The starting design is a nanobody of 118 residues that sits against a DUF910 family protein from Brevibacillus, covering a helical surface and the loop beside it. All structures and binding outcomes described here are computed, and none has been measured.

Target sequence: MSDRNTFHLPEFLRRFQIMIYTGDPLGDWLMIEDEIRDLLTSKVIDKEEFSLAMKEIDKRKRMYADETQ

Starting nanobody: QVQLVESGGGLVQAGGSLRLSCVVSGSISGRYLMGWYRQAPGKQRELVAAITSGGRTGYVDSVKGRFTISKDNAKKTVYLQMNSLKPEDTADYFCNLRLMGPGGEDVWGQGTQVTVSS

Backbone model:
Amino acid sequence: MSDRNTFHLPEFLRRFQIMIYTGDPLGDWLMIEDEIRDLLTSKVIDKEEFSLAMKEIDKRKRMYADETQ
Amino acid sequence: QVQLVESGGGLVQAGGSLRLSCVVSGSISGRYLMGWYRQAPGKQRELVAAITSGGRTGYVDSVKGRFTISKDNAKKTVYLQMNSLKPEDTADYFCNLRLMGPGGEDVWGQGTQVTVSS
Repeated sequence: MSDRNTFHLPEFLRRFQIMIYTGDPLGDWLMIEDEIRDLLTSKVIDKEEFSLAMKEIDKRKRMYADETQ
Repeated sequence: QVQLVESGGGLVQAGGSLRLSCVVSGSISGRYLMGWYRQAPGKQRELVAAITSGGRTGYVDSVKGRFTISKDNAKKTVYLQMNSLKPEDTADYFCNLRLMGPGGEDVWGQGTQVTVSS
């Protein structure tokens, strides 16, 4: 039941030293997404890595929204 | 140095619309997050919608599909278009700017009241 060769968002963020703390998780994710877009624009990452990162962020935003508290 | 001035609040019937404006005075450089927060009587202030310097937007579930945050860089203004308003949207609405980087600042406007009557 374990995934192999899956994208690991925490390791990705650490690799690029992306640390965002705005006081609200929604704001944090939006700013993180901006940093990742800058990486794509600067050609530090390619479109595949960008798409994987953005998809993983979307998943985490959905999981966060499903909590009642 | 940087100041935020909200406007556009008022009294509106349920189902109606309002557009809030937040005018930024002063110079902004670098990355920032701007947001609209609201605070109803007896409740904690909560984020409603946010927009980044790069133009990326986000919303809390309770307003998604009804509210739209946008910005006009030339006018140094951030807007919140509020459609299909409900009585539970009644609150004092605040514009916030958080500057990222050295000496980062957290700036608030004075607030603008939105009252939605049933």

Numbering is sequential along each chain, with no antibody scheme. The binder's Leu33, Thr52 and Met100 gather around the target's Met31. Its Arg31 forms salt bridges with target Glu35 and Asp38, and its Arg56 with Glu33 and Asp34. Binder Thr52 and the backbone of Gly54 also hydrogen-bond to Asp34. At the target's loop, binder Arg98 meets Thr22, while framework residues Tyr37 and Leu47 rest on Asp24.

Each trial edits the template, meaning the best design so far, and is compared with it.

What does R56L/T57I/G58M do in CDR2?

Prediction: The modelled interaction gets much weaker, and no reliable pose emerges. Leucine cannot keep the salt bridges that binder Arg56 makes with target Glu33 and Asp34. That is a plausible cost, though the neighbouring edits may contribute.

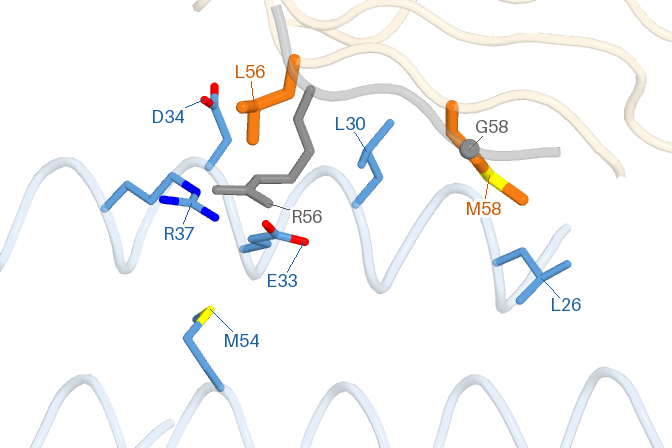
R56L and G58M near target Leu26, Leu30, Glu33 and Asp34, with old side chains gray, new ones orange and target residues blue. The close-ups each come from a single predicted structure, whose polar contacts are dashed; the text goes by what most predictions agree on, which may be fewer bonds.

How does Y32M/G54A/G58A fare?

Prediction: The modelled interaction weakens, leaving the pose uncertain. Binder Tyr32 and Gly58 only graze the target, whereas the Gly54 backbone bonds to target Asp34. Replacing glycines may restrict the shape of CDR2, but no single edit can be blamed.

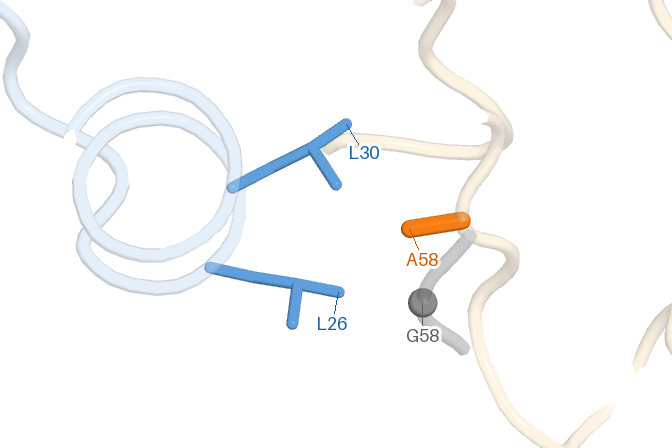
G58A beside target Leu26 and Leu30.

What follows from R31N/A50S/T57K?

Prediction: A much weaker modelled interaction, with no dependable placement. Asparagine removes the binder charge that pairs with target Glu35 and Asp38. The other edits add polar groups at the edge of the target's hydrophobic Leu30, which may also be unfavorable.

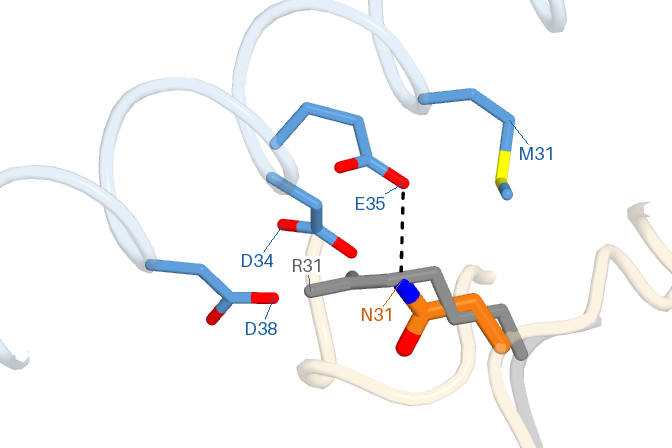
R31N with target Met31, Asp34, Glu35 and Asp38.

What happens with T57P/G58V/R98I?

Prediction: The modelled interaction becomes far weaker, and the binder finds no clear position. Isoleucine in CDR3 cannot reproduce the hydrogen bond from Arg98 to the target's Thr22 backbone. Proline and valine could also distort the end of CDR2.

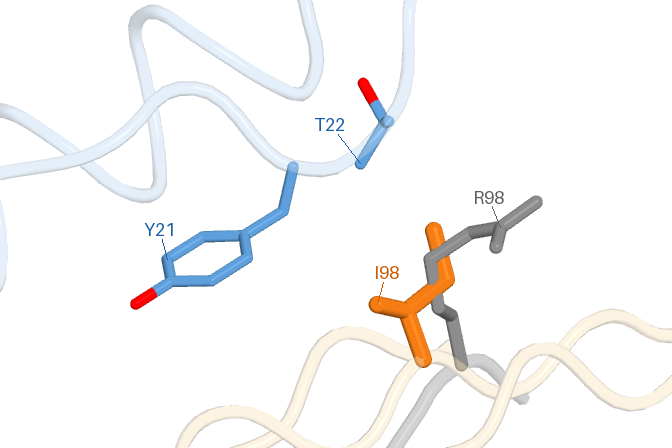
R98I next to target Tyr21 and Thr22.

And Y32N/R98A?

Prediction: Here the modelled interaction is weaker, without a trustworthy pose. Binder Tyr32 only brushes target Met31, so the likelier cost is alanine's inability to reach Thr22 as Arg98 does.

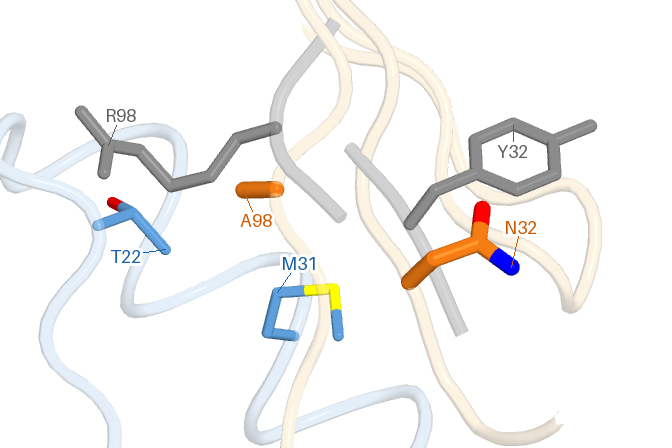
R98A and Y32N near target Thr22 and Met31.

What is the effect of G54S/R98Y?

Prediction: The modelled interaction gets stronger, and this design becomes the template. Binder Tyr98 gives up arginine's hydrogen bond but packs against target Tyr21, Thr22 and Met31. Ser54 hydrogen-bonds to target Asp34, where glycine used its backbone.

Nearby, binder Leu33 gains contact with target Leu30 and Met100 with Glu35, while Thr52 loses Met31. A broad ring plausibly suits the surface between the target's loop and helix, although the two edits share the credit.

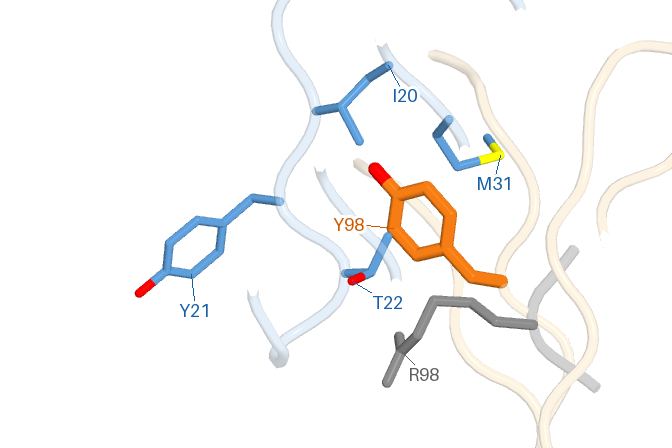
R98Y among target Ile20, Tyr21, Thr22 and Met31.

What does S29F/R31P/Y32N do in CDR1?

Prediction: The modelled interaction stays about the same, so the template stands. Binder Pro31 still touches target Glu35 but loses arginine's salt bridges. Phe29 makes no lasting contact, and Asn32 only skims Met31. Binder Tyr98 gains a hydrogen bond to the target's Tyr21 backbone, which may offset the loss.

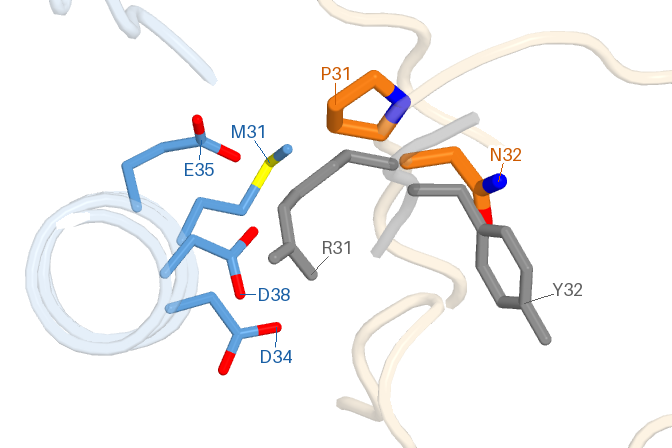
R31P and Y32N facing target Met31, Asp34, Glu35 and Asp38.

How does R31P/Y32N/M100L compare?

Prediction: There is little change in the modelled interaction, and the edits are not kept. The salt bridges from binder position 31 again disappear. Leu100 retains methionine's contacts with target Ile20 and Glu35 but leaves Met31. Binder Arg56 and Tyr98 gain hydrogen bonds to the target backbone at Leu30 and Tyr21, respectively. In these combinations, Arg31 appears replaceable.

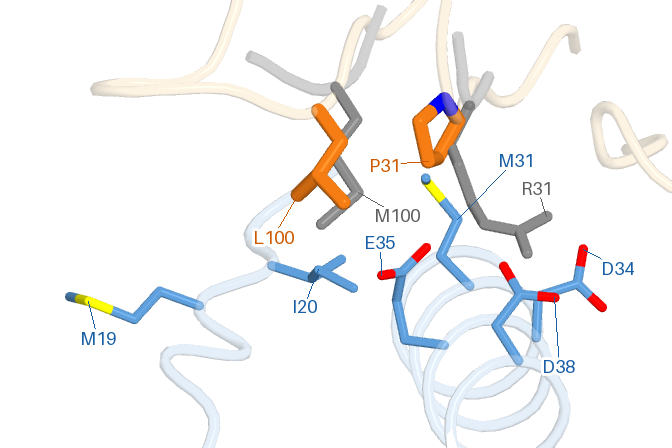
M100L and R31P near target Ile20, Met31, Glu35 and Asp38.

What comes of R31N/Y98Q?

Prediction: The modelled interaction gets weaker. Binder Asn31 trades salt bridges for hydrogen bonds to target Glu35 and Asp38. Gln98 bonds to the target's Thr22 backbone but gives up the ring's packing against Tyr21 and Met31. Since position 31 has already tolerated losing its charge, the missing ring is the likelier cause.

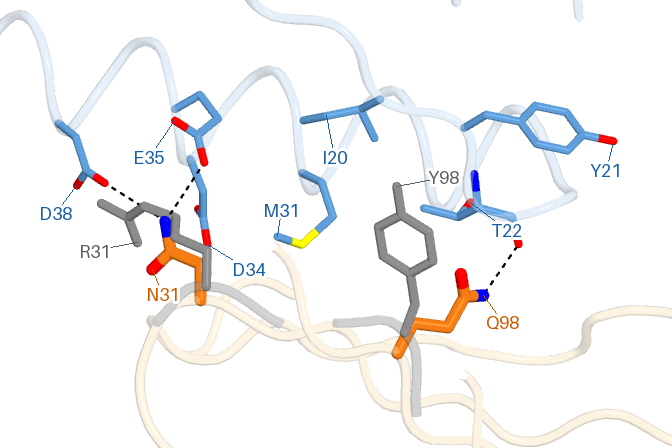
R31N and Y98Q with target Tyr21, Thr22, Met31, Glu35 and Asp38.

What about G58I/Y98K?

Prediction: The modelled interaction weakens sharply, and its geometry is unresolved. Lysine puts a flexible, charged chain where binder Tyr98 covers target Tyr21 and Met31. Isoleucine may also be too bulky beside target Leu26 and Leu30.

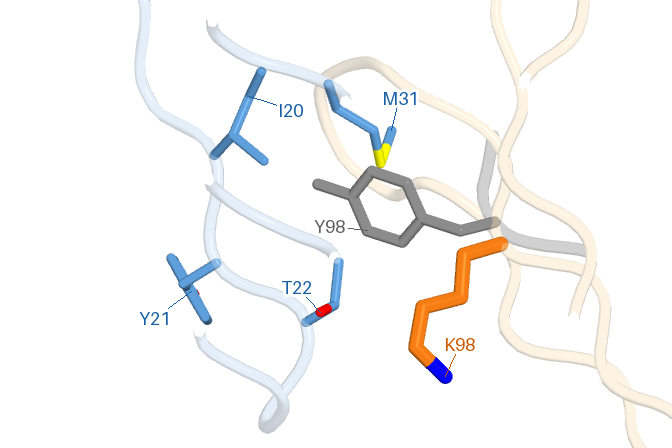
Y98K near target Ile20, Tyr21, Thr22 and Met31.

Where does L33A/S54Y/T57R lead?

Prediction: To a far weaker modelled interaction, with no settled pose. Binder Leu33 lies against target Thr22, Gly27, Leu30 and Met31, so alanine probably leaves a gap. Tyrosine may crowd the spot where Ser54 meets target Asp34, and the part played by Arg57 cannot be separated.

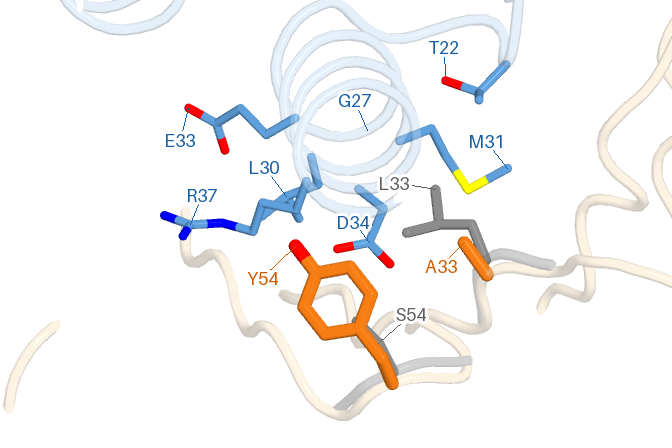
S54Y and L33A, overlaid on the template's pose, near target Thr22, Gly27, Leu30, Met31 and Asp34.

How does the binder respond to Y32M/Y98I?

Prediction: The modelled interaction is much weaker, and the binder cannot be placed reliably. Isoleucine is hydrophobic but lacks tyrosine's flat ring and hydroxyl, suggesting that hydrophobicity alone is insufficient against target Tyr21, Thr22 and Met31. Binder Met32 may share the blame.

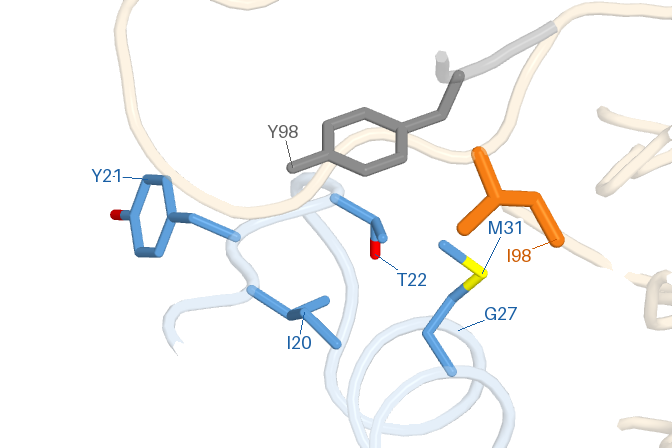
Y98I, overlaid on the template's pose, among target Tyr21, Thr22 and Met31.

What does Y32N/G58A/M100L bring?

Prediction: A stronger modelled interaction, making this the new template. Binder Ala58 packs against target Leu30, which glycine only grazed. Leu100 narrows its contacts to target Ile20, and Asn32 stays peripheral. The hydrogen bonds from binder Arg56 and Tyr98 to the target backbone reappear, while Thr52 loses packing against Asp34.

Y32N and M100L were neutral alongside R31P, so the gain may come from adding Ala58, retaining Arg31, or both. G58A earlier belonged to a weaker design, so its company seems to matter.

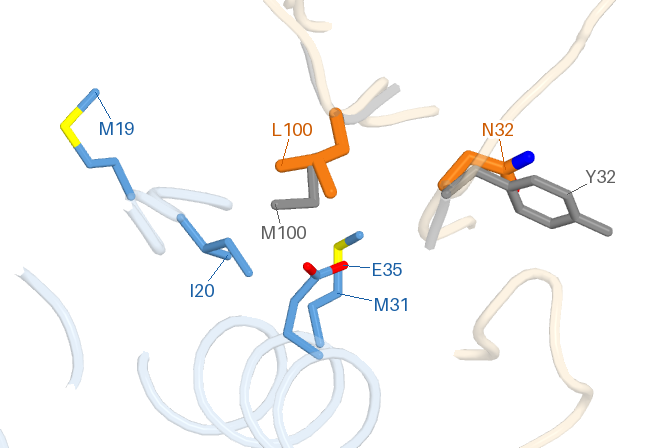
M100L and Y32N near target Met19, Ile20, Met31 and Glu35.

What happens in CDR3 with L99R/G103S/D106S?

Prediction: The modelled interaction strengthens, and the template takes all three edits. None of the new side chains holds a steady contact with the target, and the one gain is binder Arg31 packing against target Asp34. The contacts do not explain the result. Adding arginine and removing aspartate makes the binder more positive, which might suit this acidic surface.

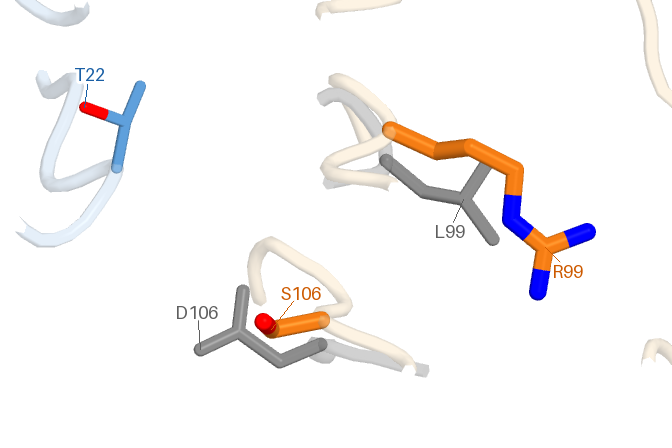
D106S and L99R, shown with target Thr22.

What is the result of L33I/S54N?

Prediction: The modelled interaction becomes weaker, so the template is unchanged. Binder Ile33 touches the same target residues as leucine, and Asn54 keeps the hydrogen bond to target Asp34 while adding packing. These contacts offer no explanation, though isoleucine's branching or asparagine's larger size may fit less well.

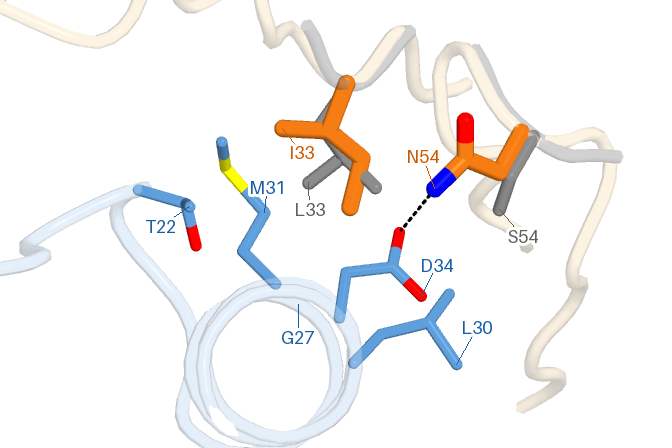
L33I and S54N against target Thr22, Gly27, Leu30, Met31 and Asp34.

How does R56T/T57I/Y98Q turn out?

Prediction: The modelled interaction gets far weaker, with no credible pose, and the edits are dropped. They remove the charge that binder Arg56 offers target Glu33 and Asp34, along with the Tyr98 ring that lies against Tyr21 and Met31. Either loss could matter, as could Ile57.

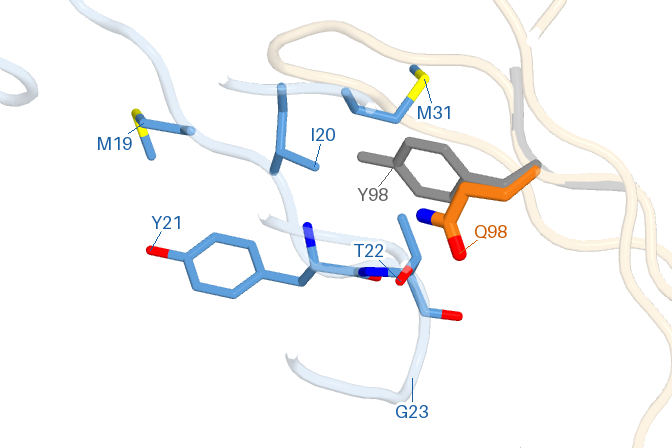
Y98Q, overlaid on the template's pose, near target Ile20, Tyr21, Thr22 and Met31.

The best design overall carries Y32N/G54S/G58A/R98Y/L99R/M100L/G103S/D106S. Its modelled interaction is much stronger than the starting design's, and its interface is predicted with moderate confidence.

Final nanobody: QVQLVESGGGLVQAGGSLRLSCVVSGSISGRNLMGWYRQAPGKQRELVAAITSSGRTAYVDSVKGRFTISKDNAKKTVYLQMNSLKPEDTADYFCNLYRLGPSGESVWGQGTQVTVSS

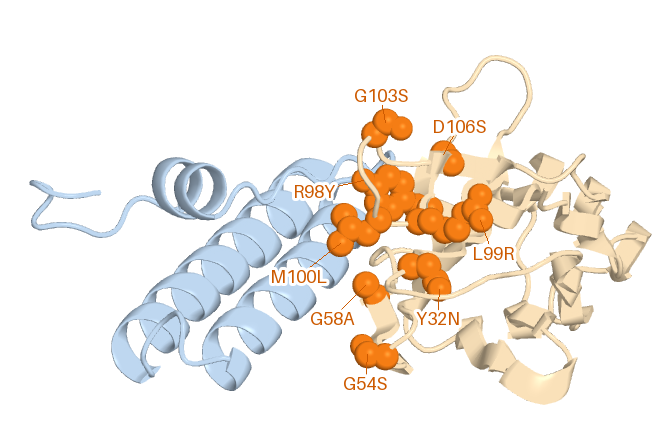
The whole final complex, with the target pale blue, the binder pale orange and side chains that differ from the start as orange spheres.

The predictions favor a binder that covers the target's hydrophobic Leu30 and Met31 and reaches the adjoining loop. Tyrosine at binder position 98 spans helix and loop, and every design that replaces it fares worse. Leucine at 33 and alanine at 58 pack against the helix, Leu100 meets target Ile20, and framework Tyr37 and Leu47 support the loop end.

Along the target's acidic edge, the predictions favor Arg56 facing Glu33 and Asp34, with small hydroxyl side chains at binder positions 52 and 54 bonding to Asp34. Arg31 complements target Glu35 and Asp38 but seems less essential, and a more positive CDR3 may help.

The changes to avoid are losing Tyr98 or Arg56, replacing Leu33 or Thr57, and putting anything larger than serine at 54 or alanine at 58. Each appears only in designs predicted to be weaker, but always alongside other edits, so their individual costs remain inferences.